Helical binders for the nucleoid-associated protein DRP44_00680

A phenylalanine just one residue from the start of the chain marked one end of the site on DRP44_00680, a nucleoid-associated protein from a candidate division TA06 bacterium. From there, hydrophobic side chains and lysines ran along a helix, flanked by a later helical segment and an aromatic-rich tail. Nothing here was measured: every structure and outcome was a computed prediction.

Target sequence: MFDDIFKKAKEFKEKLDKMQQELENETFETIVGGGLIKIISNGKGDILSIDIDESLLSPDKKELLSGLIISGLQSSQEKVKHITEEKMKDLQINLPGFPFGYEHN

Starting binder, 81 residues: SLERAVFEALGFAAAVFQGRPEAMPPLREAVREAIREIGRAAGEDPEEAARAASERMRDMTPDQLLDYLIDELEELRRRSS

Predicted starting complex, target first:
């Protein structure tokens, strides 16, 4: 009864915590502008570093710099989505027949 | 039912952790409903329990919401054993 509900919820949270720890330690690089911008991110979507080539550090490059950073952050976000989706498959398997998220009909 | 509300909260939390922040409002609603049911099971006023929970949850992250729910379930289990 309440014991079963509690145990299932606690088990799910423990698996979620472990997954979040794994995502935090899973780093990746996103490169845009032919190498002029390199962004290091982790699986949780944290931005850990941005390396900007010196050729972009002048006033006449302001708009190019901004555009490349935006492009790099967008690309990094798509990679985070992909990584997160793969990790969450195992977690969702442990709740068979139960709706999750807004995609349940 | 308590079971349904709890499992809905788990499912919406999974969606938030998949990078779907639009699942945050239904996550809060599912947790609020679960707290209402816990209050009912504990012999408390369920609507007051839900109202207090809504205020407490205002600034919680998804992780904190799940910890809160699990702590409340643990307390209910302890009282019922």
């Amino acid at each position: 009864m309440f014991d079963d509900i509690f145990k299932k919820a606690k088990e799910f949270k423990e698996k979620l915590d472990k997954m979040q720890q794994e995502l935090e330690n899973e780093t990746f690089e996103t490169i845009v502008g032919g190498g002029l911008i390199k962004i290091i991110s982790n699986g949780k979507g944290d931005i850990l570093s941005i390396d900007i080539d010196e050729s972009l550090l002048s006033p006449d490059k302001k708009e190019l710099l901004s555009g490349l950073i935006i492009s790099g952050l967008q690309s990094s976000q798509e990679k985070v989505k992909h990584i997160t989706e793969e990790k969450m498959k195992d977690l969702q398997i442990n709740l068979p027949g139960f709706p999750f998220g807004y995609e349940h009909n | 039912s308590l079971e349904r509300a709890v499992f809905e909260a788990l499912g919406f939390a999974a969606a938030v952790f998949q990078g779907r922040p639009e699942a945050m409002p239904p996550l809060r609603e599912a947790v609020r409903e679960a707290i209402r049911e816990i209050g009912r099971a504990a012999g408390e006023d369920p609507e007051e329990a839900a109202r207090a929970a809504s205020e407490r949850m205002r600034d919680m992250t998804p992780d904190q919401l799940l910890d809160y729910l699990i702590d409340e379930l643990e307390e209910l289990r302890r009282r019922s054993s």

The binder initially engaged the site mainly through helices 1 and 4. Helix 1 lay against the target's Ile5, Ala9, Phe12 and Leu16. Helix 4 covered the target's Phe2 and Phe6, and formed salt bridges to its Lys13 and Asp3. Each variant was built from, and compared with, the best design so far, called the reference.

(1) Tryptophan in place of the binder's Phe12, lysine in place of Arg20 and valine in place of Leu76 left predicted binding about the same. The tryptophan rested on the target's Tyr102, which phenylalanine had only grazed, but the lysine gave up arginine's contact with that ring. Valine still reached the target's Phe2. Gain and loss may have cancelled, and the starting design remained the reference.

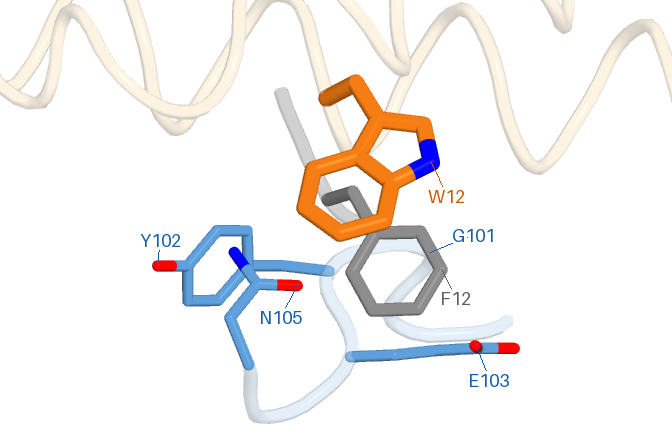
Tryptophan in place of binder Phe12 near target Tyr102, with the old side chain gray, the new one orange and target residues blue. Dashes in these pictures mark polar contacts in a single prediction; the text goes by what most predictions agree on, which may be fewer bonds.

(2) With glutamine in place of Phe17 in helix 1, the variant matched the reference in silico and was not adopted. Glutamine lay against the target's Leu16 and Gln20 just as the ring had, while the binder's Ala14 gained contact with target Leu16 and Met88. This partly polar spot apparently did not require an aromatic residue.

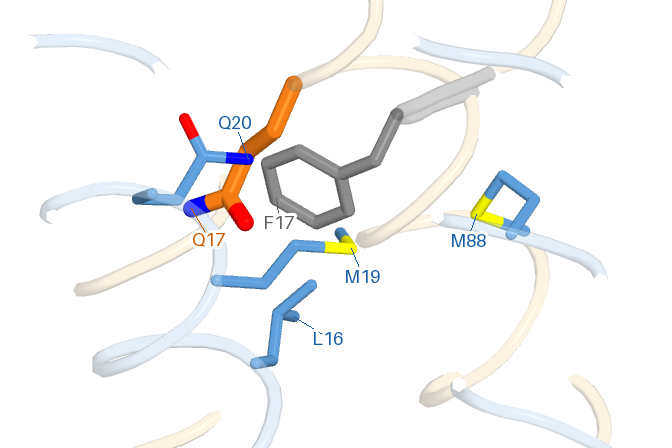
Glutamine in place of binder Phe17, with target Leu16, Met19, Gln20 and Met88.

(3) Leucine in place of both Phe7 and Ala15, with methionine in place of Phe17, was predicted to strengthen binding. Alanine had made no lasting contact, whereas Leu15 reached the target's Met88, Phe98 and Phe100. Position 7 exchanged target Lys8 for Leu95 and Gly97 while keeping Phe98, and methionine preserved the contacts at 17. The binder shifted, bringing its Phe12 onto target Phe98. Added hydrophobic burial was a plausible cause, though no edit was isolated. All three passed into the new reference.

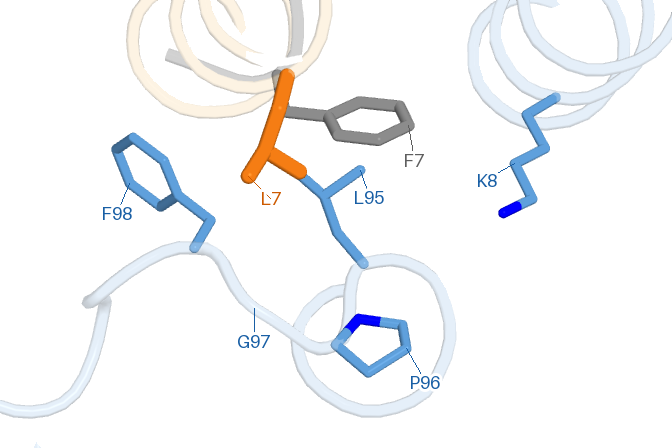
Leucine in place of binder Phe7, with target Lys8, Leu95, Gly97 and Phe98.

(4) Tyrosine in place of Leu10 made the binder far less likely to bind, by the model. Leucine had sat in helix 1 among the target's Ala9, Phe12 and Leu95. Tyrosine hydrogen-bonded to the backbone of Ala9 but lost Leu95, and the binder's Leu7 came away from target Leu95, Gly97 and Phe98. The larger, rigid ring probably displaced the tail, at a cost the hydrogen bond could not repay. Leucine was retained.

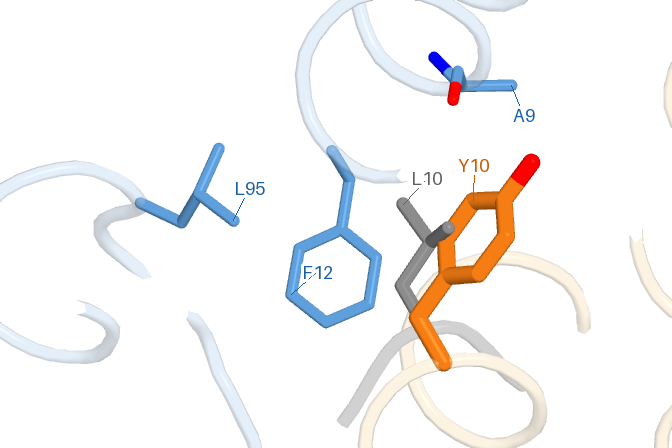
Tyrosine in place of binder Leu10, with target Ala9, Phe12 and Leu95.

(5) A variant with aspartate in place of Leu7 and leucine in place of Ala23 outperformed the reference in silico. Aspartate gave up the target's Gly97 and Phe98, kept Leu95 and formed a salt bridge with Lys8, as did the binder's Glu3. In the loop after helix 1, Leu23 reached target His104, which alanine had not. Charge pairing, the added loop contact or both could have been responsible, and both edits were carried forward.

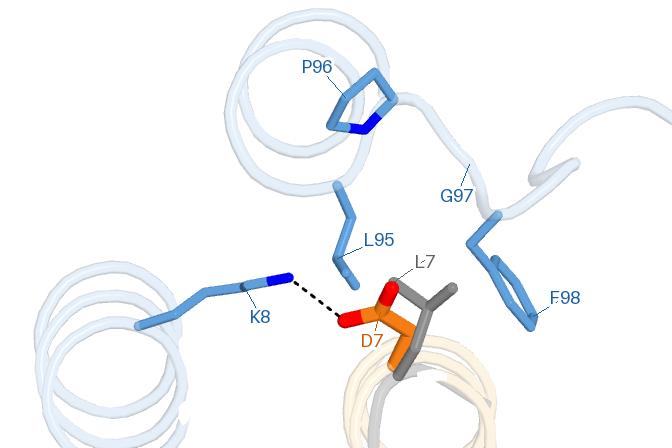
Aspartate in place of binder Leu7, with target Lys8, Leu95 and Phe98.

(6) Tryptophan in place of Val6, together with alanine in place of Arg20, was predicted to weaken binding greatly. Valine had touched the target's Ile5, and tryptophan extended to Ala9. The binder's Leu10 lost that alanine, its Ala14 lost target Phe12, and its Glu3 lost the salt bridge to Lys8. Since neither residue at 20 held the target, the indole wedging the helices apart seemed the likelier cause. Both edits were dropped.

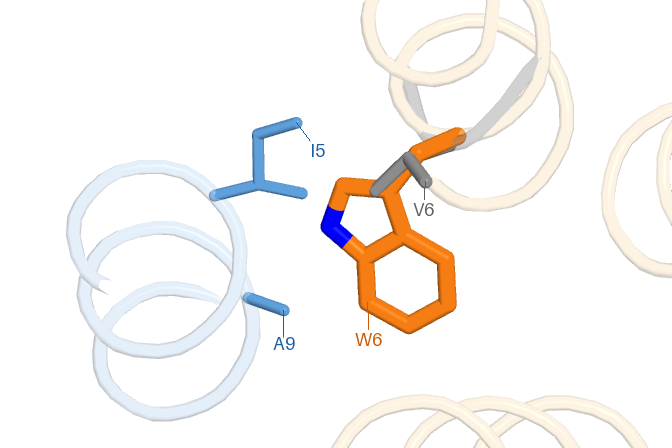
Tryptophan in place of binder Val6, with target Ile5 and Ala9.

(7) Tyrosine in place of Ala41, glutamine in place of Asp67 and asparagine in place of Arg77 made no clear difference in silico. In helix 2, tyrosine kept alanine's contact with the target's Phe2. In helix 4, glutamine still touched target Lys13 and asparagine hydrogen-bonded to Asp3, but both original salt bridges were gone. Neutral polar groups evidently sufficed in this combination, perhaps because exposed ion pairs add little in water. The reference stood.

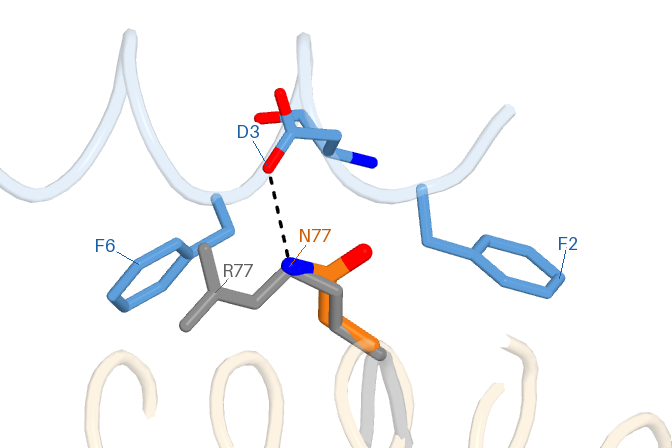
Asparagine in place of binder Arg77, with target Phe2, Asp3 and Phe6.

(8) Lysine in place of Arg20, on its own, left the design about as likely to bind, by the model. The edit preserved the charge, and neither side chain in this loop kept hold of the target. The binder's Leu15 lost target Met88 without evident cost. Arginine stayed.

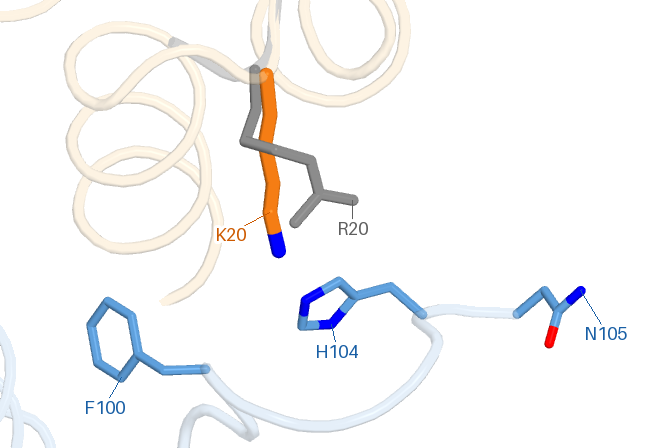
Lysine in place of binder Arg20, with target Phe100, His104 and Asn105.

(9) Aspartate in place of Gly11 and histidine in place of Arg20 underperformed in silico. Glycine in helix 1 had only brushed the target's Leu95, Phe98 and Phe100. Aspartate pressed on Ile93 and Leu95, while the binder's Asp7 and Leu10 lost Leu95 and its Leu15 lost Phe100. Position 20 again had no stable partner, suggesting that the harm came from a carboxylate intruding where the hydrophobic tail had lain. Neither edit was kept.

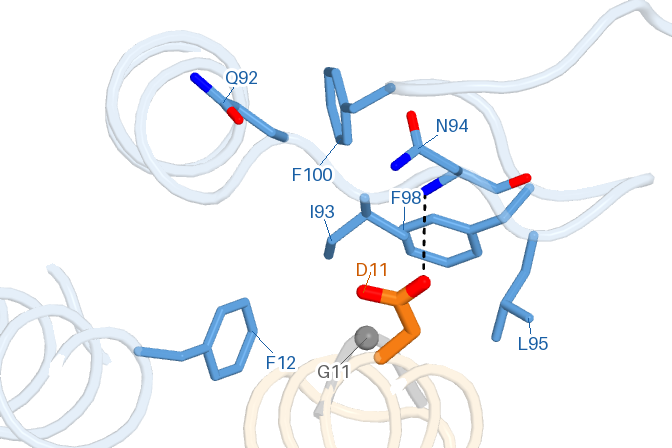
Aspartate in place of binder Gly11, with target Ile93, Leu95, Phe98 and Phe100.

(10) Binding was predicted to weaken with tyrosine in place of Arg20 and tryptophan in place of Leu73. The tyrosine found no steady partner. In helix 4, leucine had fitted against the target's Ile5 and Phe6; tryptophan kept Phe6 but traded Ile5 for Phe2 and Asp3. More binder residues gathered around Phe6, yet distant contacts with target Met19, Met88 and His104 disappeared. Bulk at one end may have loosened the other, and the variant was discarded.

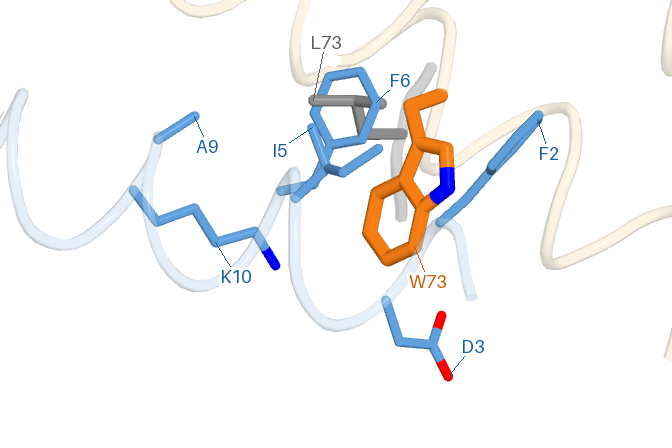
Tryptophan in place of binder Leu73, with target Phe2, Asp3, Ile5 and Phe6.

(11) Alanine in place of Glu74 performed on a par with the reference in silico. Both residues touched the target's Phe6 from helix 4, implying that the carboxylate contributed little beside that ring. The reference kept its glutamate.

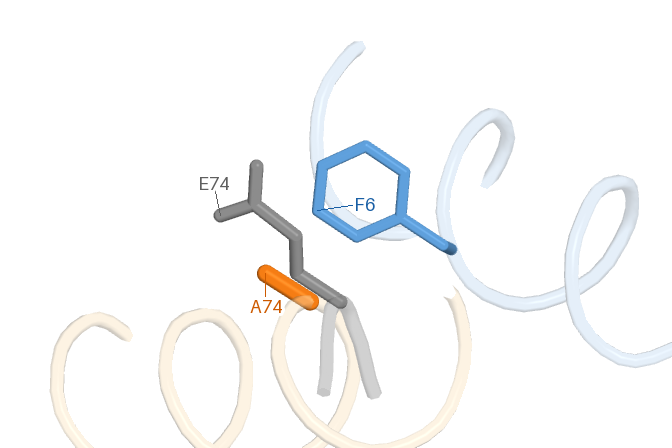
Alanine in place of binder Glu74, with target Phe6.

(12) Valine in place of Met17 had no appreciable effect on predicted binding and was not taken up. The shorter, branched side chain still met the target's Leu16 and Gln20, reinforcing the impression of a permissive position. New contacts from the binder's Arg20 and Leu23 to target Tyr102 brought no evident advantage.

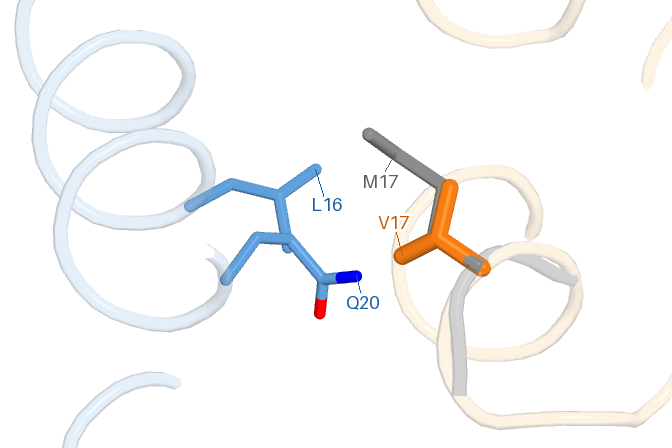
Valine in place of binder Met17, with target Leu16 and Gln20.

(13) With glutamine in place of Leu2 and aspartate in place of Ala14, the design was less likely to bind, by the model. Glutamine kept the target's Phe2 but lost Ile5. Aspartate took over alanine's position against target Phe12 and Leu16, nonpolar surroundings in which a charge is costly to bury, and the binder's Leu15 lost Phe100. Either polar edit in helix 1 could have done the damage, and both were rejected.

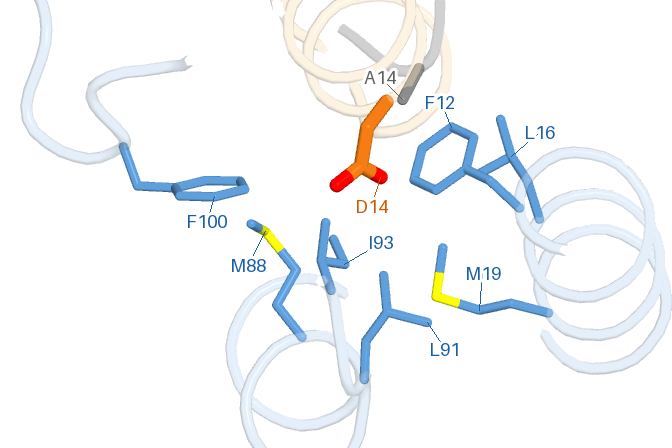
Aspartate in place of binder Ala14, with target Phe12, Leu16, Met88 and Phe100.

(14) Phenylalanine in place of Leu10, combined with asparagine in place of Glu74, underperformed the reference in silico and was set aside. Like tyrosine earlier, the ring lost the target's Leu95; it now touched Lys13, and the binder's Ala14 came off target Phe12 and Leu16. Asparagine still met target Phe6. Because position 74 had tolerated alanine, the aromatic at 10 was the stronger suspect.

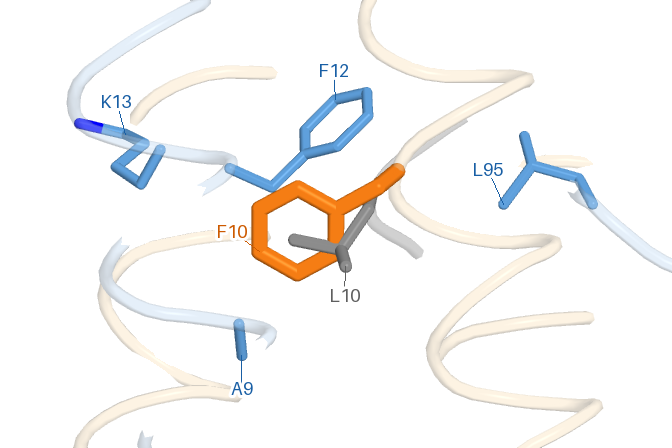
Phenylalanine in place of binder Leu10, with target Ala9, Phe12, Lys13 and Leu95.

(15) Tryptophan in place of Ala14 and leucine in place of Ala41 were together predicted to weaken binding sharply. The indole kept the target's Phe12 but left Leu16 for Met88, Leu91 and Gln92. The binder moved, its Asp7 and Leu10 losing target Leu95 and its Leu2 losing Phe2. Leu41 retained Phe2, as the larger tyrosine had, so crowding at 14 was the more probable explanation. The reference was unchanged.

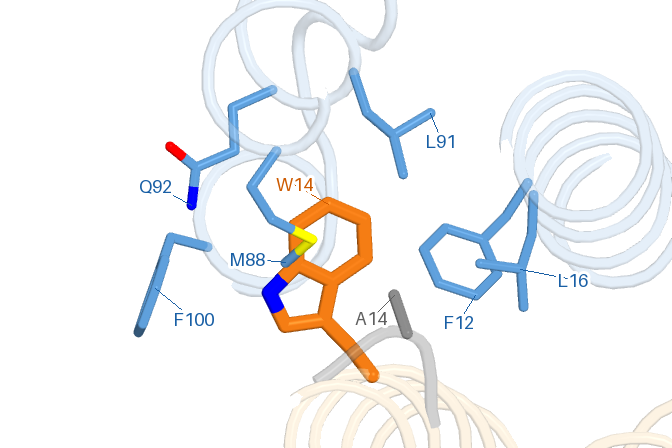
Tryptophan in place of binder Ala14, with target Phe12, Leu16, Met88, Leu91 and Gln92.

(16) Leucine in place of Gln18 made the design more likely to bind, by the model. Near the end of helix 1, glutamine had lain against the target's Met19 and Met88. Leucine kept both and added Thr84, while the binder's Ala14 gained target Phe100. A hydrocarbon side chain presumably suited the methionines better than an amide of similar size. This variant became the reference.

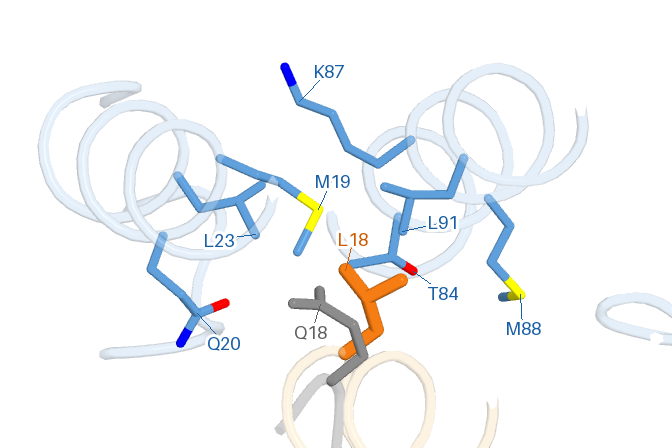
Leucine in place of binder Gln18, with target Met19, Thr84 and Met88.

(17) Leucine in place of Val6 and tryptophan in place of Ala14 underperformed in silico. Leucine added the target's Ala9 to valine's contact with Ile5. Tryptophan kept target Phe12 and Leu16 and reached Met19 and Leu91, but both it and the binder's Leu15 lost Phe100. Each position had been enlarged in an earlier unfavorable variant, which suggested limited room without settling which edit mattered. Neither was retained.

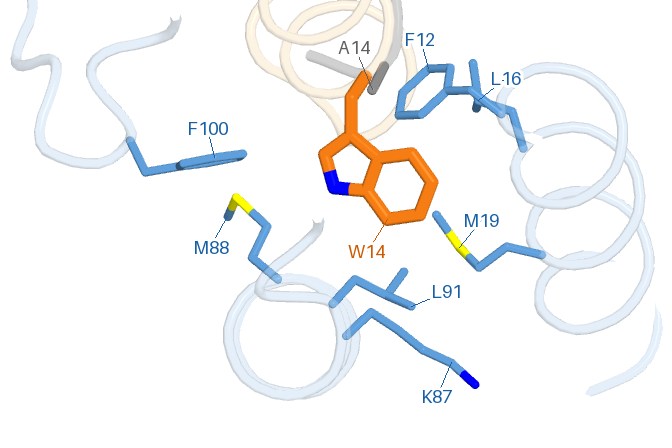
Tryptophan in place of binder Ala14, with target Phe12, Leu16, Met19, Leu91 and Phe100.

(18) Arginine in place of Glu22 left predicted binding essentially unchanged. Neither residue made a persistent contact from the binder's loop, which probably explained why reversing the charge mattered so little. Glutamate remained.

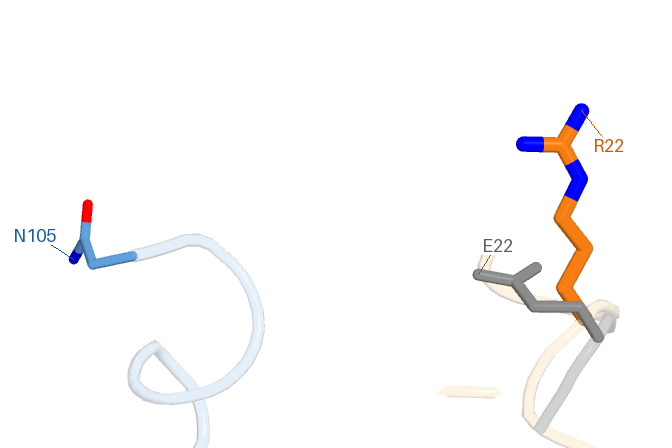
Arginine in place of binder Glu22, with target Asn105.

The best design overall was variant 16, which carried Asp7, Leu15, Met17, Leu18 and Leu23. It far outperformed the starting binder in silico, and its interface was modelled with confidence.

Final sequence: SLERAVDEALGFAALVMLGRPELMPPLREAVREAIREIGRAAGEDPEEAARAASERMRDMTPDQLLDYLIDELEELRRRSS

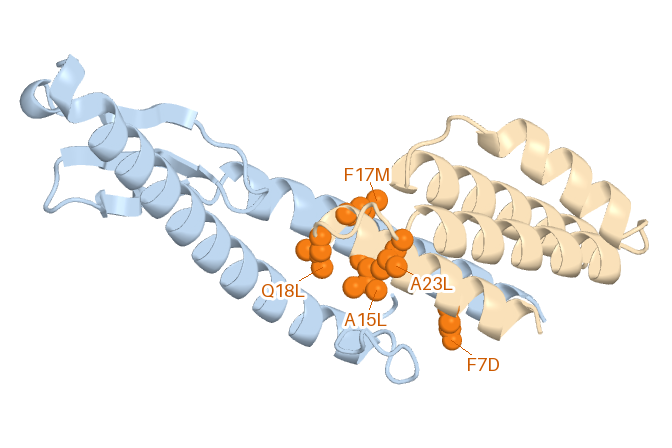
The final complex, with the target pale blue, the binder pale orange and side chains that differ from the start as orange spheres.

For this target, the predictions favored a close-fitting, largely aliphatic face on binder helix 1. Leu10 sat among the target's Ala9, Phe12 and Leu95, Leu15 gathered the tail's Phe98 and Phe100, and Leu18 covered Met19 and Met88. Only the gain at 18 was shown by a single edit. Along the margins, the favored design paired an acid at 7 with target Lys8 and a leucine at 23 with His104. On helix 4, Ile70 and Leu73 covered target Phe6, while Asp63 and Asp67 faced Lys13, although the charge at 67 appeared dispensable. Binder positions 17, 22 and 74 tolerated the single edits tried.

The predictions also favored keeping Val6, Gly11 and Ala14 small and uncharged, and retaining leucine at 2 and 73, though that evidence came from combined edits. The features to avoid were aromatic rings at 6, 10, 14 and 73 and carboxylates at 11 and 14. Variants carrying them often made new local contacts while losing others along the interface, especially with the target's hydrophobic tail.